Client: This site asks a binder to do several things at once. Aromatic rings and small greasy patches sit beside a positive arginine and scattered acids, so a side chain that suits one spot may leave a charge unpaired next door. The target is the CdiI immunity protein domain-containing protein from Paracoccaceae, and the binder is a 94-residue minibinder that meets it mainly through its second and third helices.

Target sequence: MNFGDWRNSILCYLSADSFEPEVLKARLHASPGWREEFRLAFEAALAANNFNIVEWQRDLNFQFGSDRELRAWLEKVFKFLFASGGTPTAPGQ

Starting binder sequence: MMSKEEREKEKQETIEELKKEVLELLEKELKKLKESGIKNIPDALPKIEVKLKMDVKPKIRSLTNFDNNEKKEIYKEVFKFIYSLFDEEFKKAQ

Predicted starting complex, target first:
Amino acid sequence: MNFGDWRNSILCYLSADSFEPEVLKARLHASPGWREEFRLAFEAALAANNFNIVEWQRDLNFQFGSDRELRAWLEKVFKFLFASGGTPTAPGQ
Amino acid sequence: MMSKEEREKEKQETIEELKKEVLELLEKELKKLKESGIKNIPDALPKIEVKLKMDVKPKIRSLTNFDNNEKKEIYKEVFKFIYSLFDEEFKKAQ
């Protein structure tokens, strides 16, 4: 799974228009191979830390205060999906 | 100028048209999946779900007759339908 495919998956389940983190988690659980591809792509995206905040805000339809806040939100999403993190909220609540 | 009742009816008709388009696209994608010979159906299903949603989102965004709240309702109903269709596909793949 490349960065674009990973990003599109985030945009489809976690945008303001359709914010469904529990559905994404359930799909990952039901699809072990896809889950592993998605997790590796997510880890690579976080390690690269090269997020275009203008694109992410436009496509998620959310506002972040900074690149650092976008990254922090993505880290909360990762912990929810793959660790013991709580359910993420929409940015800017 | 449309009345509130006429806008609500048009919204429901739009939702039903989009659901029909989703079903047609799903059938097409499932046929491609069968023809591909891929054995691990559960791993392919989320990729198709994302593809269907990426096709439908710009169609909803481009609608001119509805405000943002009405479009949010259209997203909600159409995506709920997509999720229910894929819940069934995952059950079939068990």

Consultant: No assay stands behind any of this: the structures and the effects on binding are all computed by a model. The starting binder is the first working design, and each candidate is compared with whichever design holds that place.

Client: The first candidate is Glu49Tyr/Lys53Ile/Arg61Pro, all in helix 2. Glu49 hydrogen-bonds to the target's Tyr13 and forms a salt bridge with its Arg27. Lys53 hydrogen-bonds to the backbone of the target's Cys12 and rests against that residue, while Arg61 only grazes its Asp59. Does the set raise, lower, or preserve binding?

Consultant: Lowers it, by a large predicted margin, so the working design stays. Tyr49 still lies against the target's Tyr13 and Arg27, and Ile53 against its Cys12, but the polar contacts of both positions are gone and Pro61 touches nothing steadily. Losing the charge opposite Arg27 probably matters, though three changes together can't be separated.

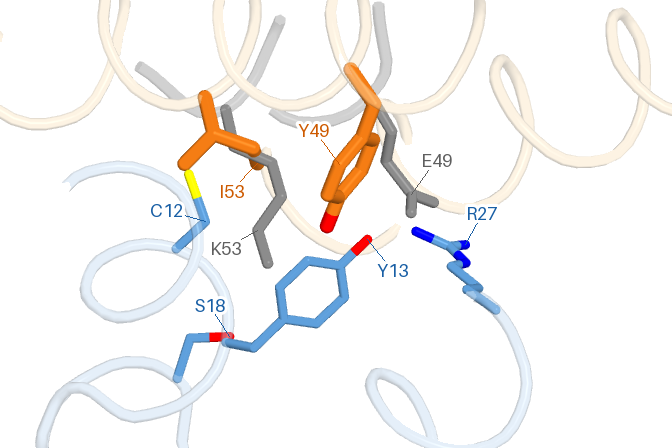
Glu49Tyr and Lys53Ile beside the target's Cys12, Tyr13, Ser18 and Arg27, with the old side chains in gray, the new ones in orange and the target's residues in blue. Here and below, any dashes link polar atoms that lie close in one sampled model; some don't hold up in repeat predictions, and the text doesn't count them.

Client: Next is Tyr83Arg, in helix 3. Tyr83 packs against the target's Tyr13, Glu20 and Val23, hydrogen-bonds to its Ser18, and uses its own backbone to hydrogen-bond to Arg27. True or false: the change boosts affinity for the target?

Consultant: False; predicted affinity stays about level, and the working design is kept. Arg83 forms a salt bridge with the target's Glu20, still packs on Val23 and keeps the backbone bond to Arg27. It gives up the contacts with Tyr13 and Ser18. A new charge pair seems to pay for the lost ring, and little more.

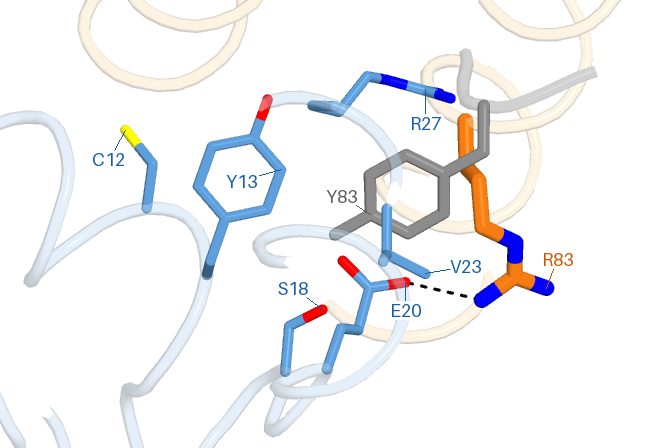
Tyr83Arg with the target's Cys12, Tyr13, Ser18, Glu20, Val23 and Arg27.

Client: Then Lys47Met/Phe86Asp/Phe90Ala. In helix 2, Lys47 lies on the target's Trp34 and pairs with its Glu37. In helix 3, Phe86 sits near the target's Arg27, and Phe90 packs on Arg27 and Ala30. Would this help or hurt the interaction?

Consultant: Hurt, and the predicted loss is large; nothing is carried forward. Met47 leaves Trp34 and Glu37 for the target's Asp5, while Asp86 and Ala90 make no steady contact. The candidate strips away a charge pair and two aromatic rings together, so the likely cause is shared among them.

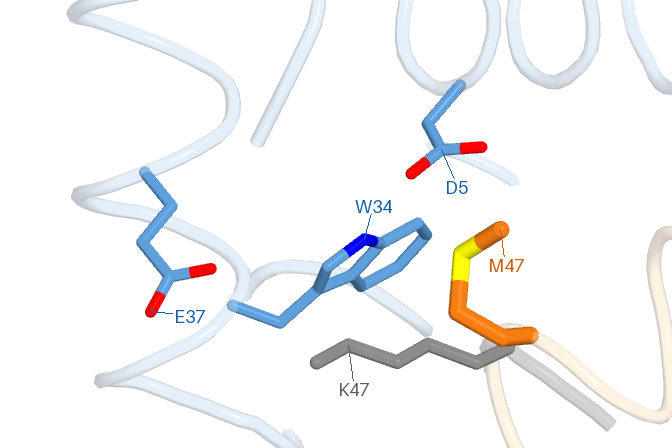
Lys47Met with the target's Asp5, Trp34 and Glu37.

Client: Take Tyr75Arg, near the start of helix 3. Tyr75 packs on the target's Asp17. Does an arginine raise, lower, or preserve binding?

Consultant: Preserves it, by the model's estimate, so the working design doesn't move. Arg75 still packs on Asp17 and adds a salt bridge to it. Opposite charges suit each other here, yet the pair brings no visible gain, perhaps because water already satisfies both charges.

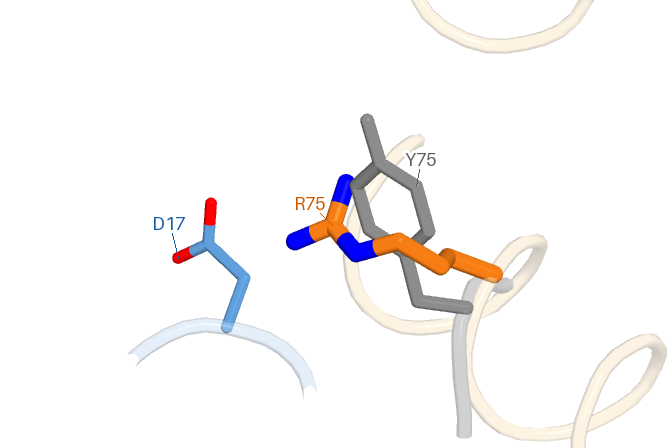
Tyr75Arg with the target's Asp17.

Client: Glu49Tyr returns in Glu49Tyr/Arg61Asn/Phe90Thr. The old residues are familiar: Glu49 on the target's Tyr13 and Arg27, Arg61 near its Asp59, and Phe90 on its Arg27 and Ala30. True or false: this boosts affinity?

Consultant: False; affinity is predicted to fall a long way, and the working design stands. The binder shifts on the target, and none of the three new residues keeps a steady contact. Removing both the acid and the ring that meet Arg27 may loosen this end, but the blame can't be divided.

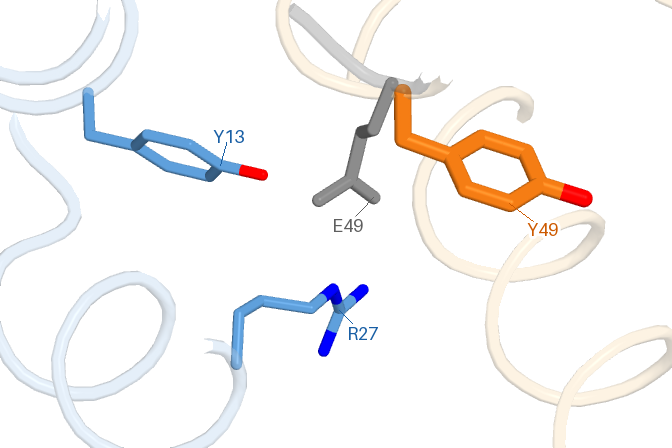
Glu49Tyr with the target's Tyr13 and Arg27.

Client: What about Glu49Trp alone? It replaces the same hydrogen bond to the target's Tyr13 and salt bridge with its Arg27. Help or hurt?

Consultant: Hurt, badly, according to the prediction; the working design remains. The model finds no docked arrangement it can trust, so there are no new contacts to read. Tryptophan is bulky and uncharged, so it can't replace the acid's pairing with Arg27.

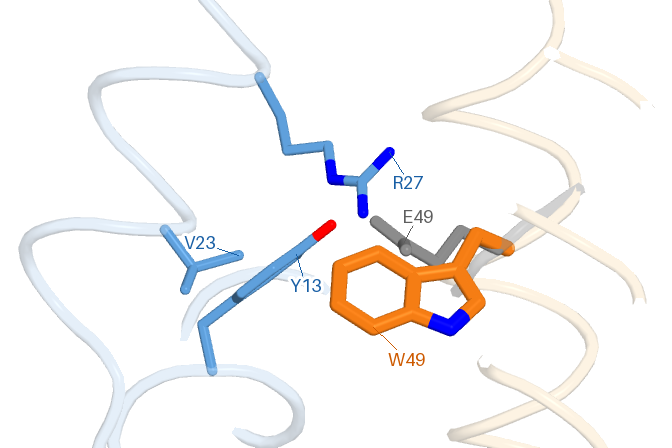
Glu49Trp with the target's Tyr13, Val23 and Arg27.

Client: And Glu49Tyr by itself, with the same contacts at stake? Does it raise, lower, or preserve binding?

Consultant: Lowers it, again with a large predicted drop, and it is not adopted. Tyr49 packs on the target's Cys12, Tyr13 and Arg27, so it has plenty of contact. What it lacks is the negative charge, and ring packing apparently doesn't make up for that. This time no other change clouds the result.

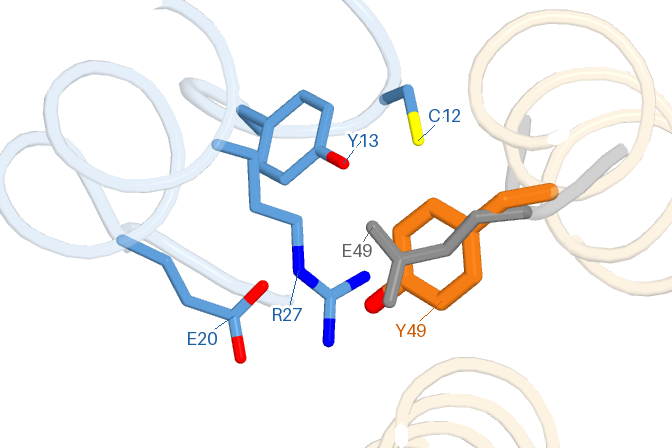
Glu49Tyr with the target's Cys12, Tyr13, Glu20 and Arg27.

Client: Back to helix 3 for Tyr83Glu. Tyr83 touches the target's Tyr13, Glu20 and Val23, bonds to Ser18, and holds Arg27 through its backbone. The new acid would face Glu20. True or false: it boosts affinity?

Consultant: True; predicted affinity goes up, and Tyr83Glu joins the working design. Glu83 does sit close to the target's Glu20, a like-charge clash on paper, while still packing on Val23 and keeping the backbone bond to Arg27. Nearby, the binder's Lys53 now pairs with Glu20. That pairing also appears with arginine at 83, which brings no gain, so the contacts don't really explain the improvement.

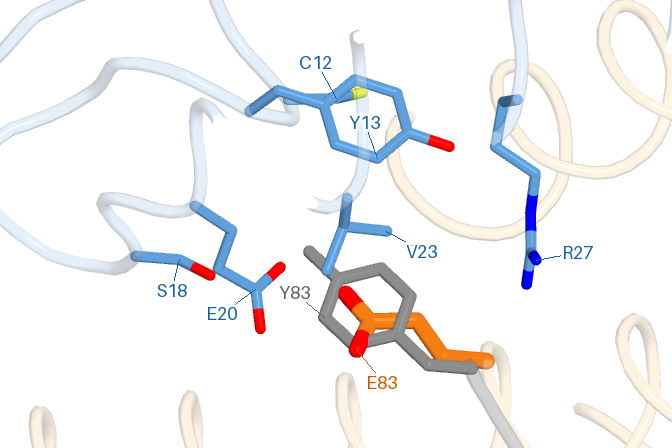
Tyr83Glu with the target's Cys12, Tyr13, Ser18, Glu20, Val23 and Arg27.

Client: On this new working design, try Glu49Met. Glu49 still hydrogen-bonds to the target's Tyr13 and pairs with its Arg27. Would methionine help or hurt?

Consultant: Hurt; binding is predicted to be weaker, and the change is dropped. Met49 has no steady contact. Glu83 now reaches the target's Tyr13 and Arg27, but that apparently doesn't compensate. Methionine, like the aromatics tried here, has no charge to offer Arg27.

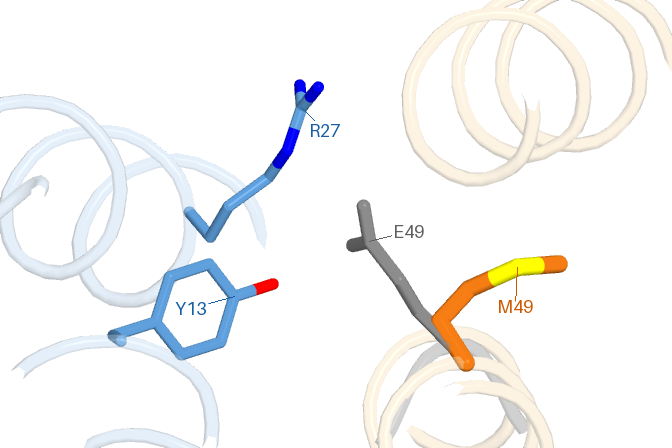
Glu49Met with the target's Tyr13 and Arg27.

Client: Lys47Ile comes next, alone. Lys47 rests on the target's Trp34 and pairs with its Glu37. Does isoleucine raise, lower, or preserve binding?

Consultant: Lowers it, in the model's view, so lysine stays. Ile47 still packs on Trp34, but it can't form a salt bridge with Glu37. The lost charge pair is the likeliest cost.

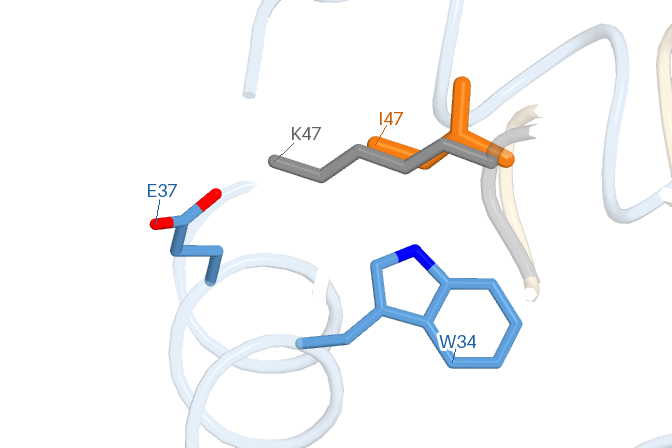
Lys47Ile with the target's Trp34 and Glu37.

Client: Now Arg7Met/Lys53Met/Phe90Met. Arg7, in helix 1, has no steady target contact. Lys53 packs on the target's Cys12 and pairs with its Glu20, and Phe90 lies on Arg27 and Ala30. True or false: more affinity?

Consultant: False; the prediction is a loss, and the working design is unchanged. Met53 packs on the target's Cys12 and Tyr13 but leaves Glu20 unpaired. Met90 only brushes Ser31, and Met7 touches nothing. Losing the lysine's charge could be part of it, but the candidate doesn't isolate any one change.

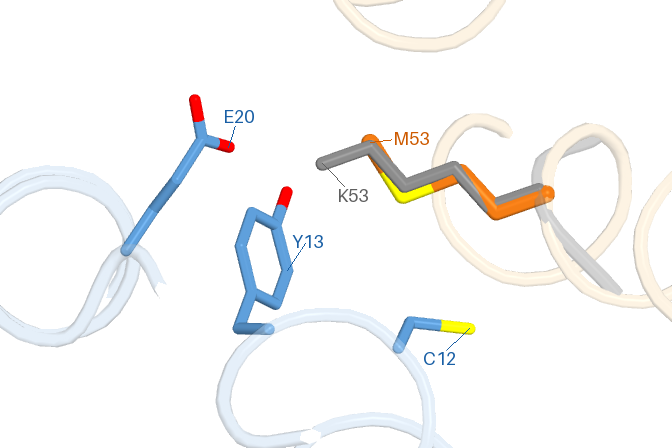
Lys53Met with the target's Cys12, Tyr13 and Glu20.

Client: Phe90Trp keeps a ring at that position, where phenylalanine packs on the target's Arg27 and Ala30. Help or hurt?

Consultant: Hurt, by prediction, so Phe90 is retained. Trp90 holds on to Ala30 but loses Arg27, and some neighbouring contacts to the target's Ser31 and Trp34 rearrange. The larger ring may simply be too big for this spot.

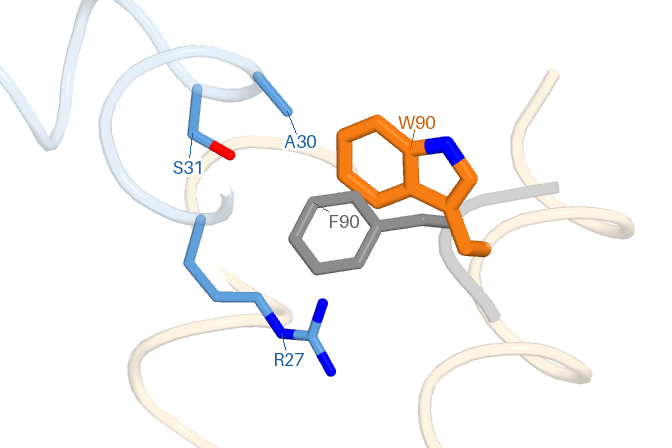
Phe90Trp with the target's Arg27, Ala30 and Ser31.

Client: Consider Lys57Arg/Tyr75Thr/Phe90Met. Lys57, in helix 2, lightly touches the target's Leu11, Ser15, Asp17 and Asp59. Tyr75 packs on Asp17, and Phe90 on Arg27 and Ala30. Raise, lower, or preserve?

Consultant: Preserves it, as far as the model can tell, so the working design stays put. Arg57 hydrogen-bonds to the backbone of the target's Asp59, Thr75 still packs on Asp17, and Met90 barely meets Ser31. The binder's Arg61 also gains a salt bridge with Asp17, while Lys53 loses its pairing with Glu20. Gains and losses may cancel, but the contacts can't assign shares.

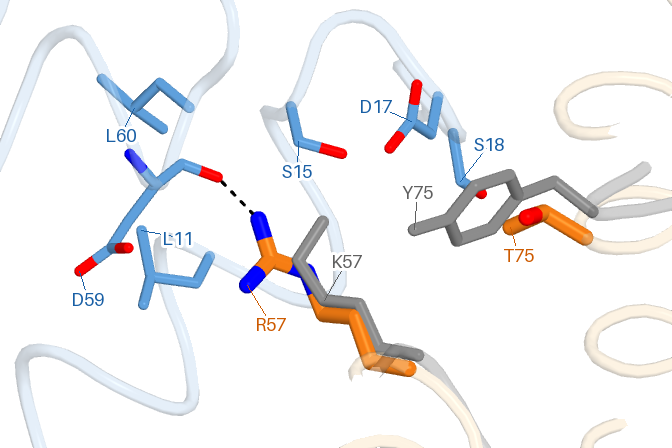
Lys57Arg and Tyr75Thr with the target's Leu11, Ser15, Asp17, Ser18, Asp59 and Leu60.

Client: Phe86Asp is now on its own. Phe86 only skims the target's Arg27, and an acid could pair with it. True or false: affinity rises?

Consultant: False; it is predicted to fall steeply, and Phe86 stays. Asp86 does form the salt bridge with Arg27. Even so, swapping a large greasy ring for a small charged group seems to cost far more than the new pair returns.

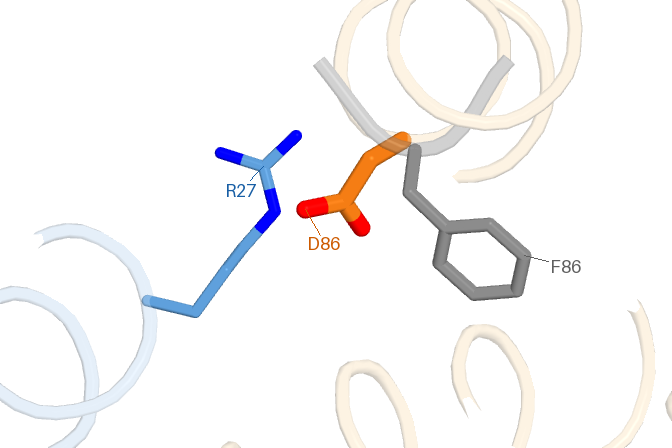
Phe86Asp with the target's Arg27.

Client: Then Met54Val/Phe86Glu/Asp87Glu. Met54, in helix 2, packs on the target's Asn8 and Cys12. Phe86 skims Arg27, and Asp87 pairs with it. Would this help or hurt?

Consultant: Hurt, with a large predicted loss; the working design holds. The model reaches no trustworthy docked arrangement, so no new contacts can be read. Replacing the ring at 86 with an acid is a plausible contributor, but the other two changes can't be cleared.

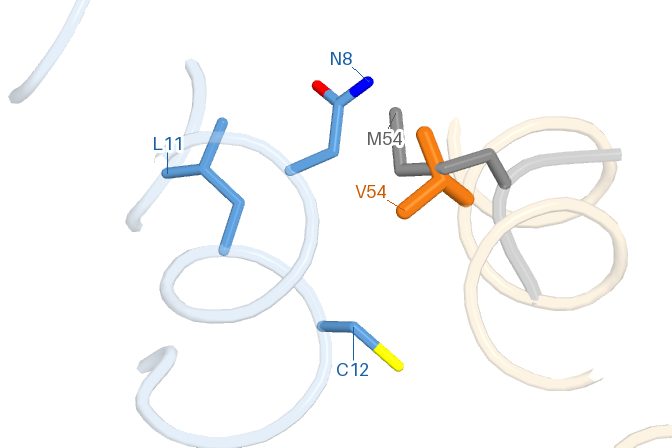
Met54Val with the target's Asn8, Leu11 and Cys12.

Client: Lys53Arg/Tyr75Ser/Glu83Pro mixes both helices. Lys53 packs on the target's Cys12 and pairs with Glu20, Tyr75 packs on Asp17, and Glu83 packs on Val23 and holds Arg27 through its backbone. Does binding rise, fall, or hold?

Consultant: It falls, and the model expects a large drop, so none of the three is kept. Arg53 looks well placed, keeping Glu20 and adding the target's Tyr13 and Ser18. Ser75 only grazes Asp17, and Pro83 loses Val23 while keeping the backbone bond to Arg27. Proline tends to disrupt helices, which makes it a reasonable suspect, though not a proven one.

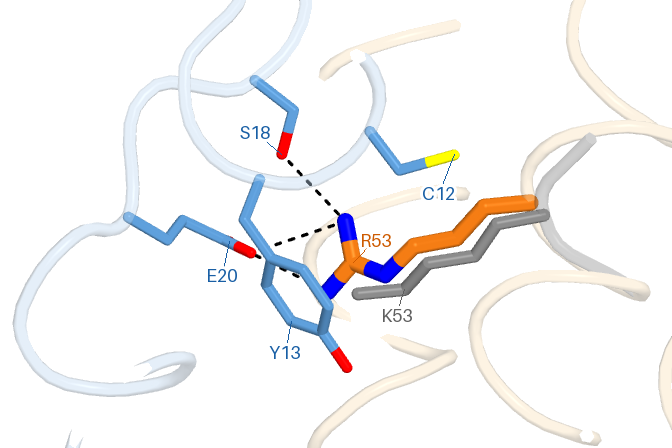
Lys53Arg with the target's Cys12, Tyr13, Ser18 and Glu20.

Client: Asp87Asn is a small change. Asp87 forms a salt bridge with the target's Arg27, and asparagine is nearly the same size. True or false: it boosts affinity?

Consultant: False; predicted affinity goes down, and the aspartate remains. Asn87 barely reaches Arg27. With size almost constant, the missing negative charge is the natural explanation.

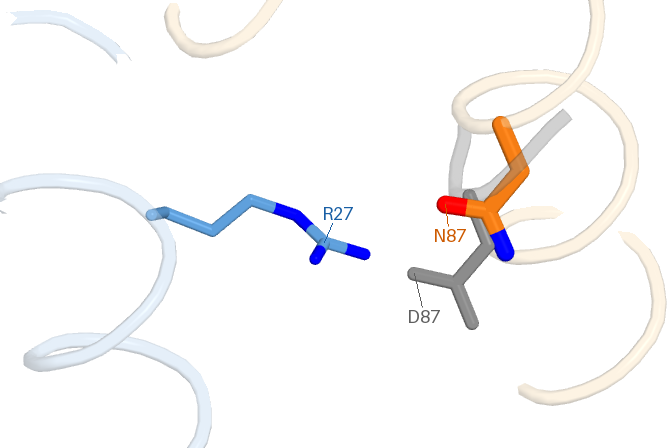
Asp87Asn with the target's Arg27.

Client: Pro46Ile, in helix 2, replaces a proline that packs on the target's Ser31 and Trp34. Help or hurt?

Consultant: Hurt, on the model's reckoning, so Pro46 is kept. Ile46 packs on Trp34 and Arg27 instead. Around it, the binder's Lys47 loses its pairing with the target's Glu37, and Lys53 loses Glu20. Those lost charge pairs may account for the drop.

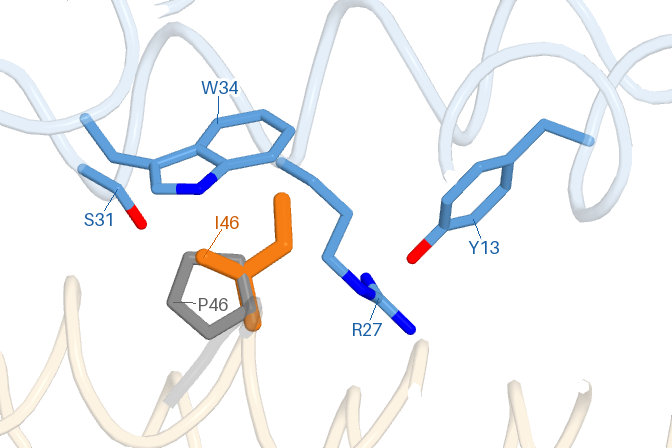
Pro46Ile with the target's Tyr13, Arg27, Ser31 and Trp34.

Client: Last, Lys57Arg/Tyr75Thr/Lys76Gln. Lys57 lightly touches the target's Leu11, Ser15, Asp17 and Asp59, Tyr75 packs on Asp17, and Lys76, in helix 3, has no steady contact. Raise, lower, or preserve?

Consultant: Raises it, the model predicts, and all three changes enter the working design. Arg57 packs on the target's Asp59 and hydrogen-bonds to its backbone, Thr75 keeps Asp17, and Gln76 hydrogen-bonds to the backbone of Asp17. The binder's Arg61 also pairs with Asp17. Better polar contact around the two acids is the likely reason, but it belongs to the set, not to any one change.

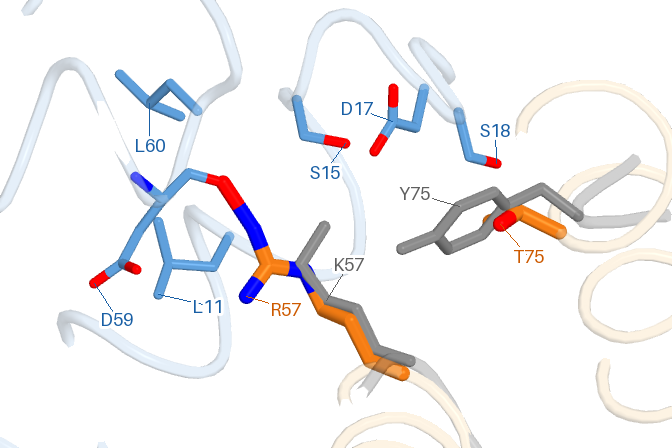
Lys57Arg and Tyr75Thr with the target's Leu11, Ser15, Asp17, Ser18, Asp59 and Leu60.

Client: So which design finishes best?

Consultant: This last one, carrying Tyr83Glu and Lys57Arg/Tyr75Thr/Lys76Gln. Its predicted binding is far better than the starting binder's.

Final binder sequence: MMSKEEREKEKQETIEELKKEVLELLEKELKKLKESGIKNIPDALPKIEVKLKMDVRPKIRSLTNFDNNEKKEITQEVFKFIESLFDEEFKKAQ

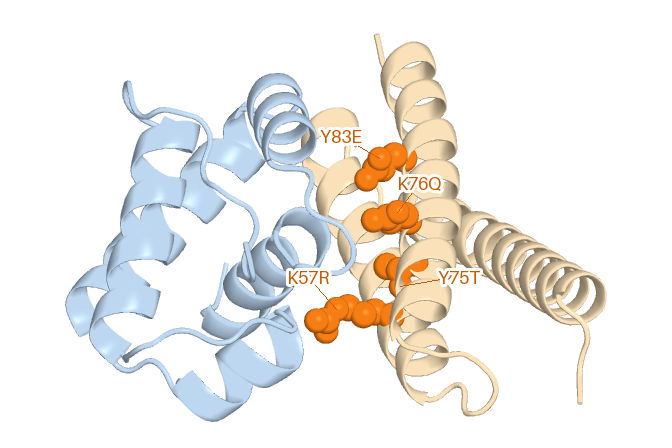
The whole final complex, target in pale blue and binder in pale orange, with the side chains that differ from the start, at 57, 75, 76 and 83, as orange spheres.

Client: What, then, does this target want from a binder?

Consultant: Above all, the predictions favor acids facing the target's Arg27. Glu49 and Asp87 both pair with it, and every uncharged replacement tried alone at either position is predicted to weaken binding. Lys47 should stay basic, lying on Trp34 and pairing with Glu37. Pro46 suits the Ser31 and Trp34 edge better than isoleucine does.

In helix 3, the predictions favor keeping Phe86 aromatic; an acid there costs a lot even when it pairs with Arg27. Phe90 looks best as it is: tryptophan alone is worse, and smaller or flexible replacements appear only in mixed sets, none of them an improvement.

Around Asp17 and Asp59, polar and basic side chains at 57, 61, 75 and 76 look favorable as a group. At 83, glutamate is preferred over tyrosine or arginine, for reasons the contacts leave open. Lys53 pairs with Glu20, but its replacements were never tested alone, so keeping it is only a cautious choice.

What to avoid is trading a paired charge for greasy bulk, or assuming that one new salt bridge will repay a lost ring.